# Designing a minibinder against a Pythium Apple domain

A phenylalanine on a loop, directly after an arginine, is the landmark of this site on an Apple domain-containing protein from Pythium. The starting design, a helical minibinder of 70 residues, met the target mainly through helices 2 and 4. All structures and effects described here came from computation, and none from experiment.

Target sequence: MGQCGSSQTGVSRCPEGHYCQPWNPSYYQCIPAPEDKKCPTVLPGWDFYGSDLETKYGLLPGECCDACYNSRECRVFTFVNYNSDGKSACYLKSAINEQRVAPDAVSGYKNRFAVIGNQ

Starting binder: MSARLRALLSRLPPEDQRDFLDMAQIQLNMSGSLREAARAIRADENFKDAAEKYGKKLAEEMLEAFLDQQ

Computed backbone of the complex, before any changes:
Amino acid sequence: MGQCGSSQTGVSRCPEGHYCQPWNPSYYQCIPAPEDKKCPTVLPGWDFYGSDLETKYGLLPGECCDACYNSRECRVFTFVNYNSDGKSACYLKSAINEQRVAPDAVSGYKNRFAVIGNQ
Amino acid sequence: MSARLRALLSRLPPEDQRDFLDMAQIQLNMSGSLREAARAIRADENFKDAAEKYGKKLAEEMLEAFLDQQ
């Protein structure tokens, strides 16, 4: 998978079926989107502020979507892989409020119209 | 919210109304034009699933009404 940016350049477009994951300030990588379609919309380079439900640390990118999907109140999430404490942060949010550009963040929202039995 | 959009959305349960509006607004916030927003919304899996659940005509009318009030 190719590099799709850095903290200097921000995120760029990846091939279909992939999204840009900021691993560290020097290396953002195109990685495959999750196959299970729990969170089919992934928003590299975007952040949501406010309405925090819970923060989970040390998760992998796909695990942040799983956490939001399994939380009834969660509507959007924001995942930041690198920060000053050396652990990833997964922010679960109960609403959209302020949507801002943030190169080091990947946000998303779960598939809420899908048939319940295929959660 | 325009009266037309409200009337169309009223055919959905309240949770689905909020979910449709959230999806449309998120995509609009990332778009540089209404044409770009329409394309992005139609491509979103939530829009496609809403169209499957409630019918393509209603989903398209809600999208048009949403964009018309912007």

The landmark is the target's Phe113. Nearby lie its Arg75 and Arg112 and a largely nonpolar surface formed by Leu43, Trp46, Phe48, Ile96 and Tyr109. Each variant was made from the working design, the best up to that point, and compared with it. Substitutions always refer to the binder.

## 1. A50M

Next to the starting design, the A50M variant was predicted to bind about equally well. Ala50 in helix 4 already lay against target Phe113, and the longer methionine did the same without finding another partner. The substitution was set aside.

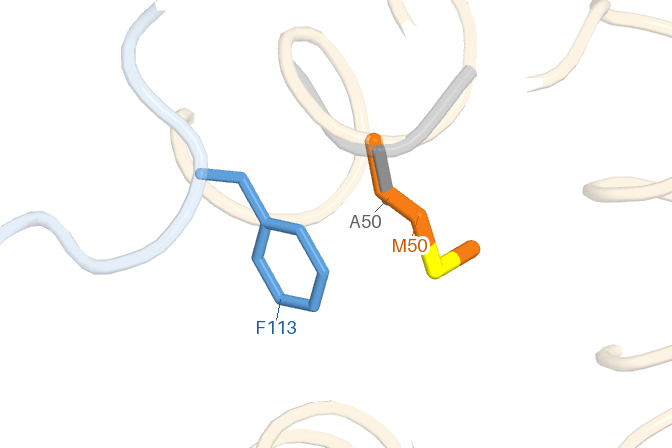
A50M beside target Phe113, with the old side chain gray, the new one orange and target residues blue. In every panel, a dashed line is a polar contact in that particular model; the text follows the consensus of the predictions, so the two can differ.

## 2. N29D

With N29D, predicted recognition deteriorated sharply. Asn29 in helix 2 had rested against target Gln99 and hydrogen-bonded to it, whereas the variant could not be placed reliably. Aspartate has nearly the same shape, so the added charge or the missing hydrogen-bond donor may have been responsible.

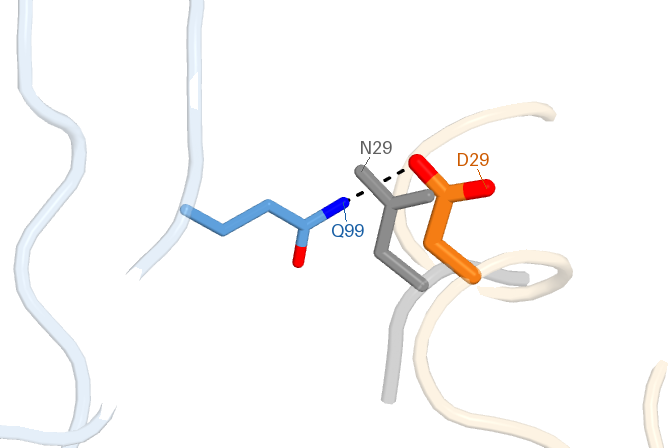
N29D with target Gln99.

## 3. Q27D

Edited by Q27D, the binder was expected to bind far less strongly. Gln27 in helix 2 had hydrogen-bonded to target Tyr109, and no dependable complex emerged without it. Aspartate may have been too short for that bond, or too polar beside the nonpolar surface.

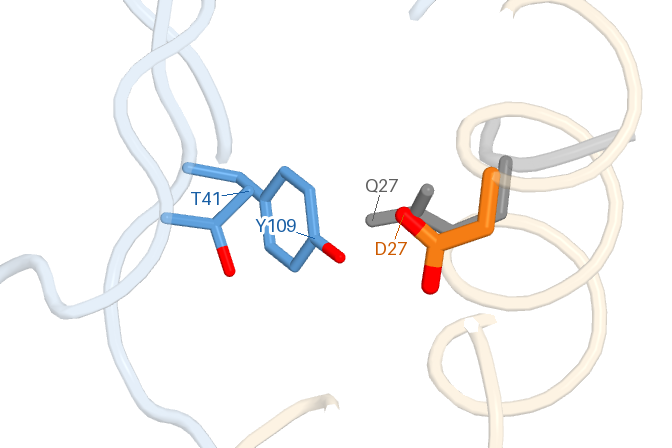
Q27D with target Thr41 and Tyr109.

## 4. N46D/A50R/Y54F

N46D/A50R/Y54F appeared to compromise predicted binding severely. All three positions lie in helix 4. Unlike Asn46, Asp46 neither touched target Phe113 nor bonded to the backbone of target Arg112. Arg50 and Phe54 still met Phe113, but Arg50 brought a positive charge close to Arg112. New salt bridges elsewhere evidently did not compensate, although no single substitution could be blamed.

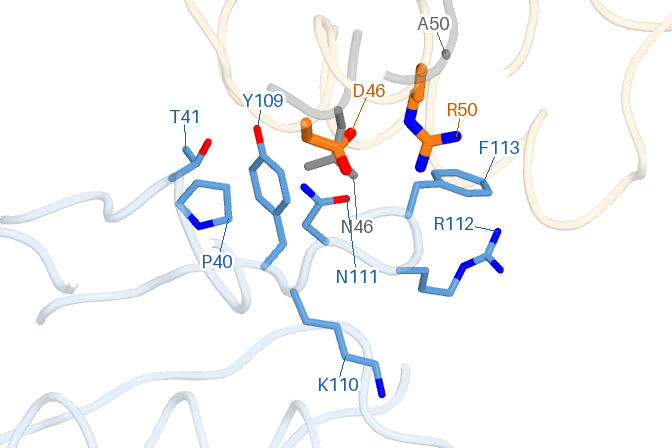
N46D and A50R with target residues including Tyr109, Asn111, Arg112 and Phe113.

## 5. D16H/R18E/A50M

D16H/R18E/A50M made the binder a better one in the predictions. In helix 2, His16 kept the contact with target Phe113 and added a hydrogen bond to the backbone of target Arg112. Glu18 lay against target Arg75, as Arg18 had, but without the like charge, while giving up a bond to the backbone of target Ser94.

Met50 still met Phe113 and had been neutral alone, which suggests the gain came from helix 2, though those two substitutions were not separated. This variant became the working design.

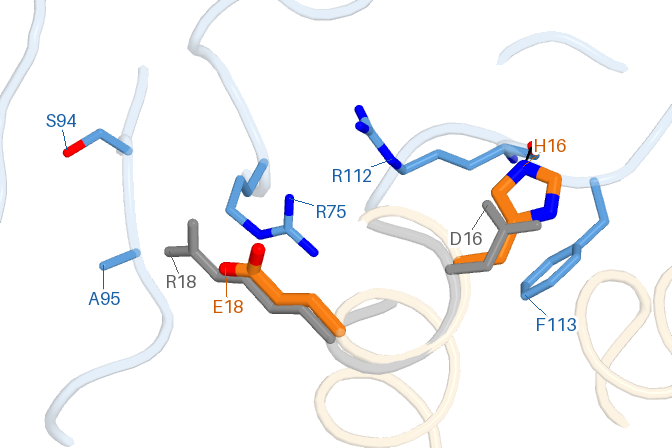
R18E and D16H with target Arg75, Ser94, Arg112 and Phe113.

## 6. D22E/Q25N/Q27M

Compared with the working design, D22E/Q25N/Q27M was predicted to bind worse. In helix 2, Glu22 preserved the salt bridge to target Arg75 and also reached target Tyr109, while position 25 only grazed target Gln99 before and after. Met27 lost the hydrogen bond to Tyr109, and binder Asp49 lost its bond to target Asn111. Either loss may have contributed.

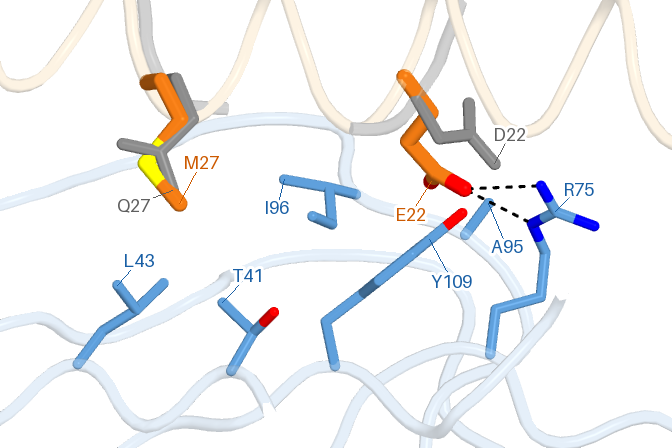
D22E and Q27M with target residues including Thr41, Leu43, Arg75 and Tyr109.

## 7. E18Q/F20R/N46S

Once E18Q/F20R/N46S was made, modelled recognition fell steeply. Gln18 stayed against target Arg75 and gained a backbone hydrogen bond to it, but lacked a complementary charge. Arg20, like Phe20 before it, hardly reached target Phe113. The small Ser46 touched only target Asn111, leaving Phe113 behind, and both it and binder His16 lacked the earlier bonds to the backbone of target Arg112. A looser hold on this loop is a plausible cause.

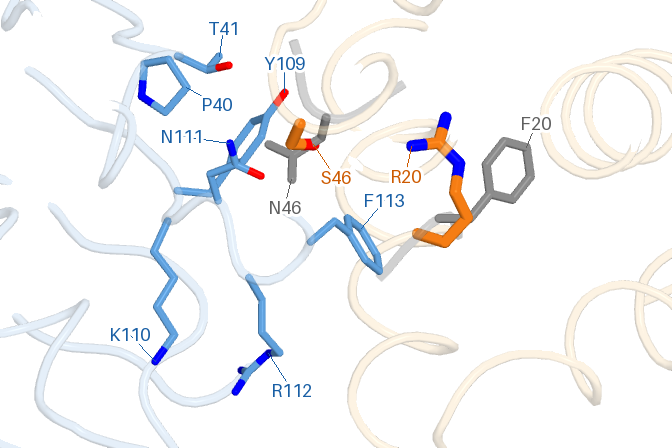
N46S and F20R with target residues including Asn111, Arg112 and Phe113.

## 8. N29Q/M30F/E45T

Carrying N29Q/M30F/E45T, the binder was expected to bind much less strongly. Asn29 had bonded to target Gln99, Met30 had nestled against target Leu43 and Trp46, and Glu45 had touched target Pro40. The variant had no trustworthy placement. A rigid ring may fit less readily than flexible methionine, but that substitution was not isolated.

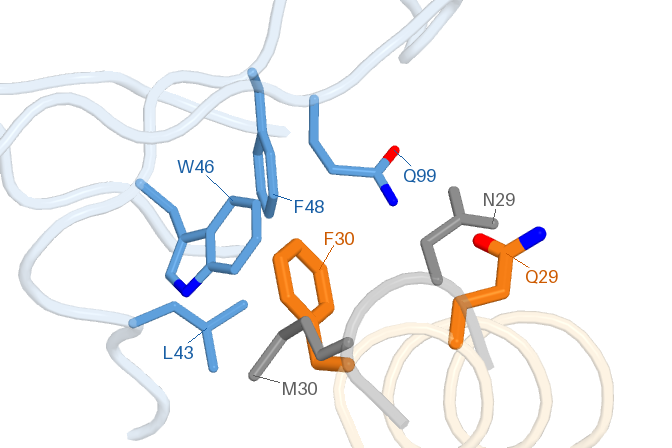
M30F and N29Q with target Leu43, Trp46, Phe48 and Gln99.

## 9. E52K

E52K appeared to boost computed binding. Neither glutamate nor lysine at this helix 4 position touched the target consistently, so direct contacts did not explain the gain. Binder Asn46 did acquire a hydrogen bond to the backbone of target Lys110, perhaps through a small shift of the helix. Lys52 joined the working design.

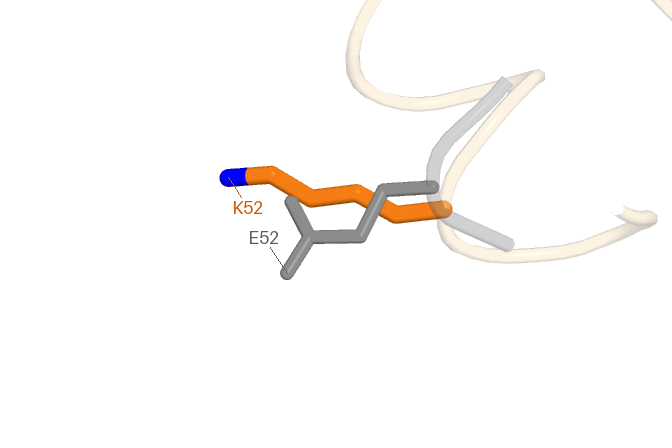
E52K, with no target residue close enough to be drawn.

## 10. D19E

D19E left predicted binding about the same. Asp19 in helix 2 had formed salt bridges with both target Arg75 and Arg112. Glu19 kept only the latter and still lay against target Phe113, while binder Glu18 also switched its salt bridge from Arg75 to Arg112. Gains and losses seemed to balance, and Asp19 was retained.

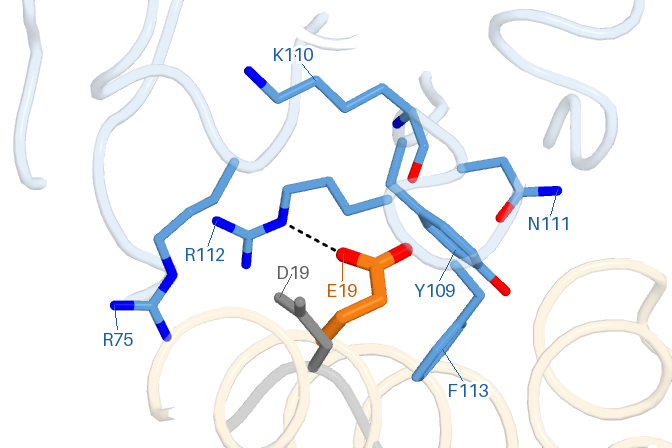
D19E with target residues including Arg75, Arg112 and Phe113.

## 11. D49E

Next to the working design, the D49E variant was computed to bind worse. Glu49 in helix 4 still touched target Phe113 and Ala114 but lost the hydrogen bond to target Asn111. The charge was unchanged, so the extra methylene probably moved the carboxylate out of position.

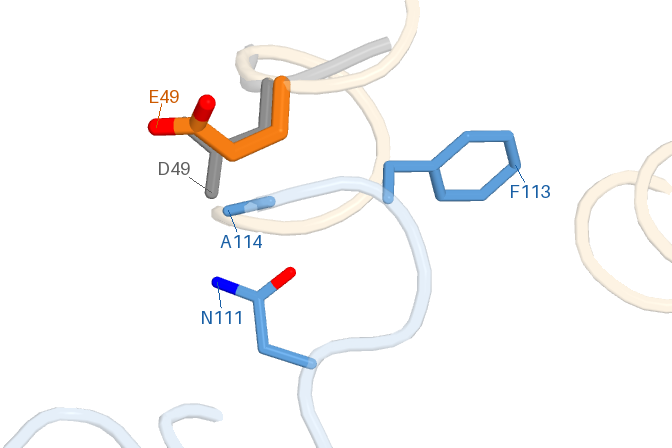
D49E with target Asn111, Phe113 and Ala114.

## 12. D22F

With D22F, predicted recognition deteriorated. Asp22 had formed a salt bridge with target Arg75 and touched target Ile96. Phe22 lay against both and reached target Val76 too, but the extra nonpolar contact apparently could not replace the charge pair.

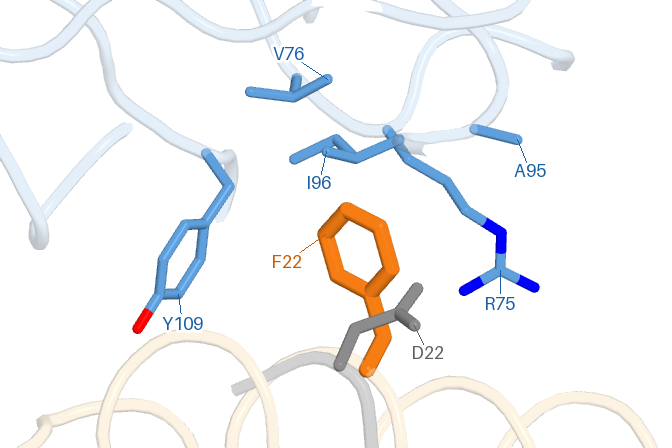
D22F with target residues including Arg75, Val76 and Ile96.

## 13. F20R/D22N/Q27E

After F20R/D22N/Q27E, the binder was expected to bind far less strongly. No reliable complex was obtained, so any explanation rests on the old contacts. Asn22 could not supply a salt bridge to target Arg75, Glu27 put an acid where glutamine had bonded to target Tyr109, and Arg20 added positive charge near the edge of an arginine-rich site.

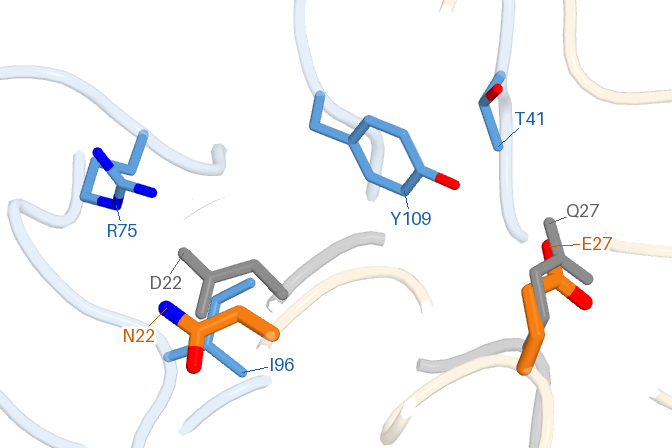
D22N and Q27E laid onto the earlier design's pose, with target Thr41, Arg75, Ile96 and Tyr109.

## 14. F20L/E45R/N46R

F20L/E45R/N46R appeared to undermine modelled binding badly, and the variant's position on the target was uncertain. Phe20 had only brushed target Phe113, and Glu45 had touched target Pro40. Asn46 had lain against Phe113 while bonding to the backbone of target Lys110 and Arg112. Two long, positive side chains may have been hard to accommodate beside that basic loop.

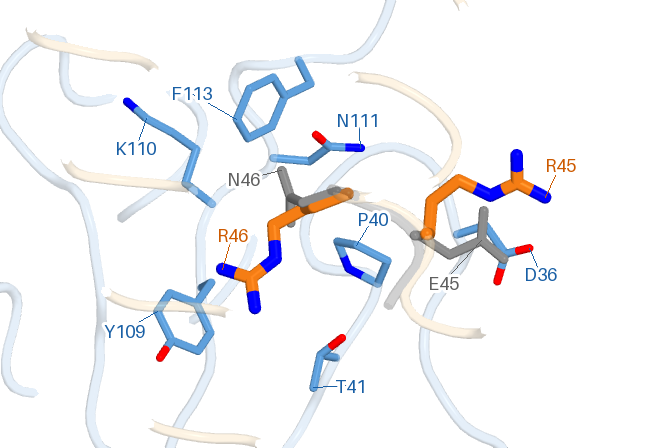
N46R and E45R with target residues including Pro40, Lys110, Asn111 and Phe113.

## 15. E15D

E15D made the binder bind better in the predictions. Glu15 in helix 2 had grazed target Arg75 and Arg112, and the shorter Asp15 grazed only Arg112. Elsewhere, binder His16 settled against Arg112, and binder Asn46 against target Tyr109 and Asn111.

However, binder Glu18 and Asp19 lost their salt bridges to Arg75, and Asn46 lost its bond to the backbone of target Lys110. These mixed changes offered no clear explanation. Asp15 was carried forward.

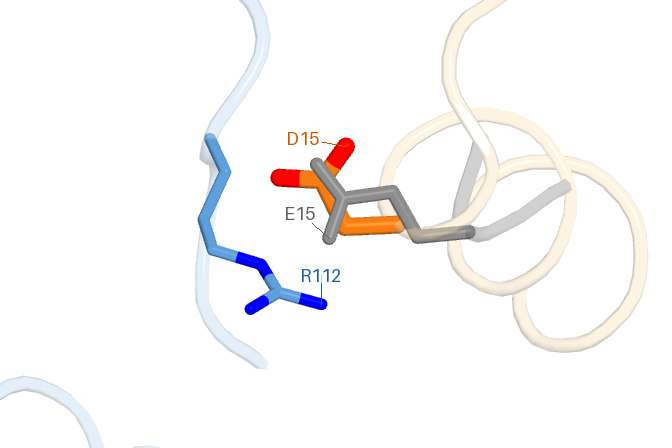
E15D with target Arg112.

## 16. D19Y/N29M/N46H

Against the working design, D19Y/N29M/N46H was predicted to bind far worse, with no convincing complex. Tyr19 removed the acid paired with target Arg112, and Met29 removed the amide at target Gln99. His46 introduced a ring where asparagine had fitted among target Tyr109, Asn111 and Phe113. Any of these could have mattered.

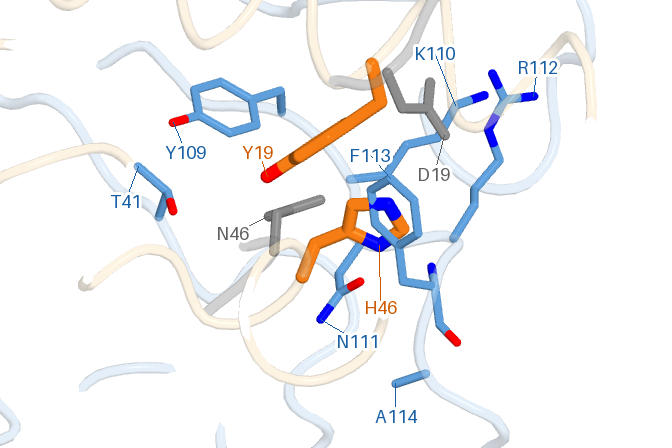
N46H and D19Y laid onto the earlier design's pose, with target residues including Tyr109, Asn111, Arg112 and Phe113.

## The final design

The best design was variant 15, carrying E15D/D16H/R18E/A50M/E52K. It was predicted to bind far better than the start, with a confidently modelled interface.

Final binder: MSARLRALLSRLPPDHQEDFLDMAQIQLNMSGSLREAARAIRADENFKDMAKKYGKKLAEEMLEAFLDQQ

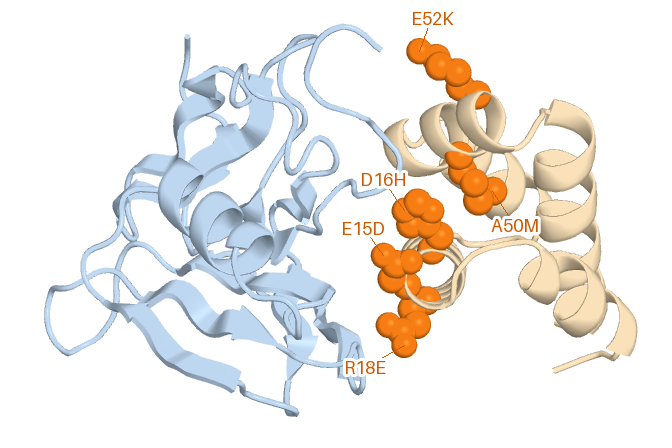
The whole final complex, with the target pale blue, the binder pale orange and the side chains that differ from the start as orange spheres.

## What this target wants

The predictions favor surrounding target Phe113 with binder His16, Asp19, Asn46, Asp49, Met50 and Tyr54, although alanine served about as well at position 50. Binder Met23, Ile26 and Met30 covered the nonpolar surface, and Asp44 bonded to target Thr41 and Tyr109, but none of these was varied alone.

Opposite the target's arginines, the predictions favor acids: Asp22 for Arg75, and aspartate or glutamate at position 19 for Arg112. They also favor amides at binder positions 27 and 29, facing target Tyr109 and Gln99, and the short Asp49 facing target Asn111. Asp15 and Lys52 helped with little or no direct contact.

The changes to avoid, on these predictions, are aspartate at binder position 27 or 29, a longer acid at 49 and an aromatic ring at 22. Replacing Asn46 or adding arginine near the target's basic loop also looked unfavorable, though both were tried only alongside other substitutions.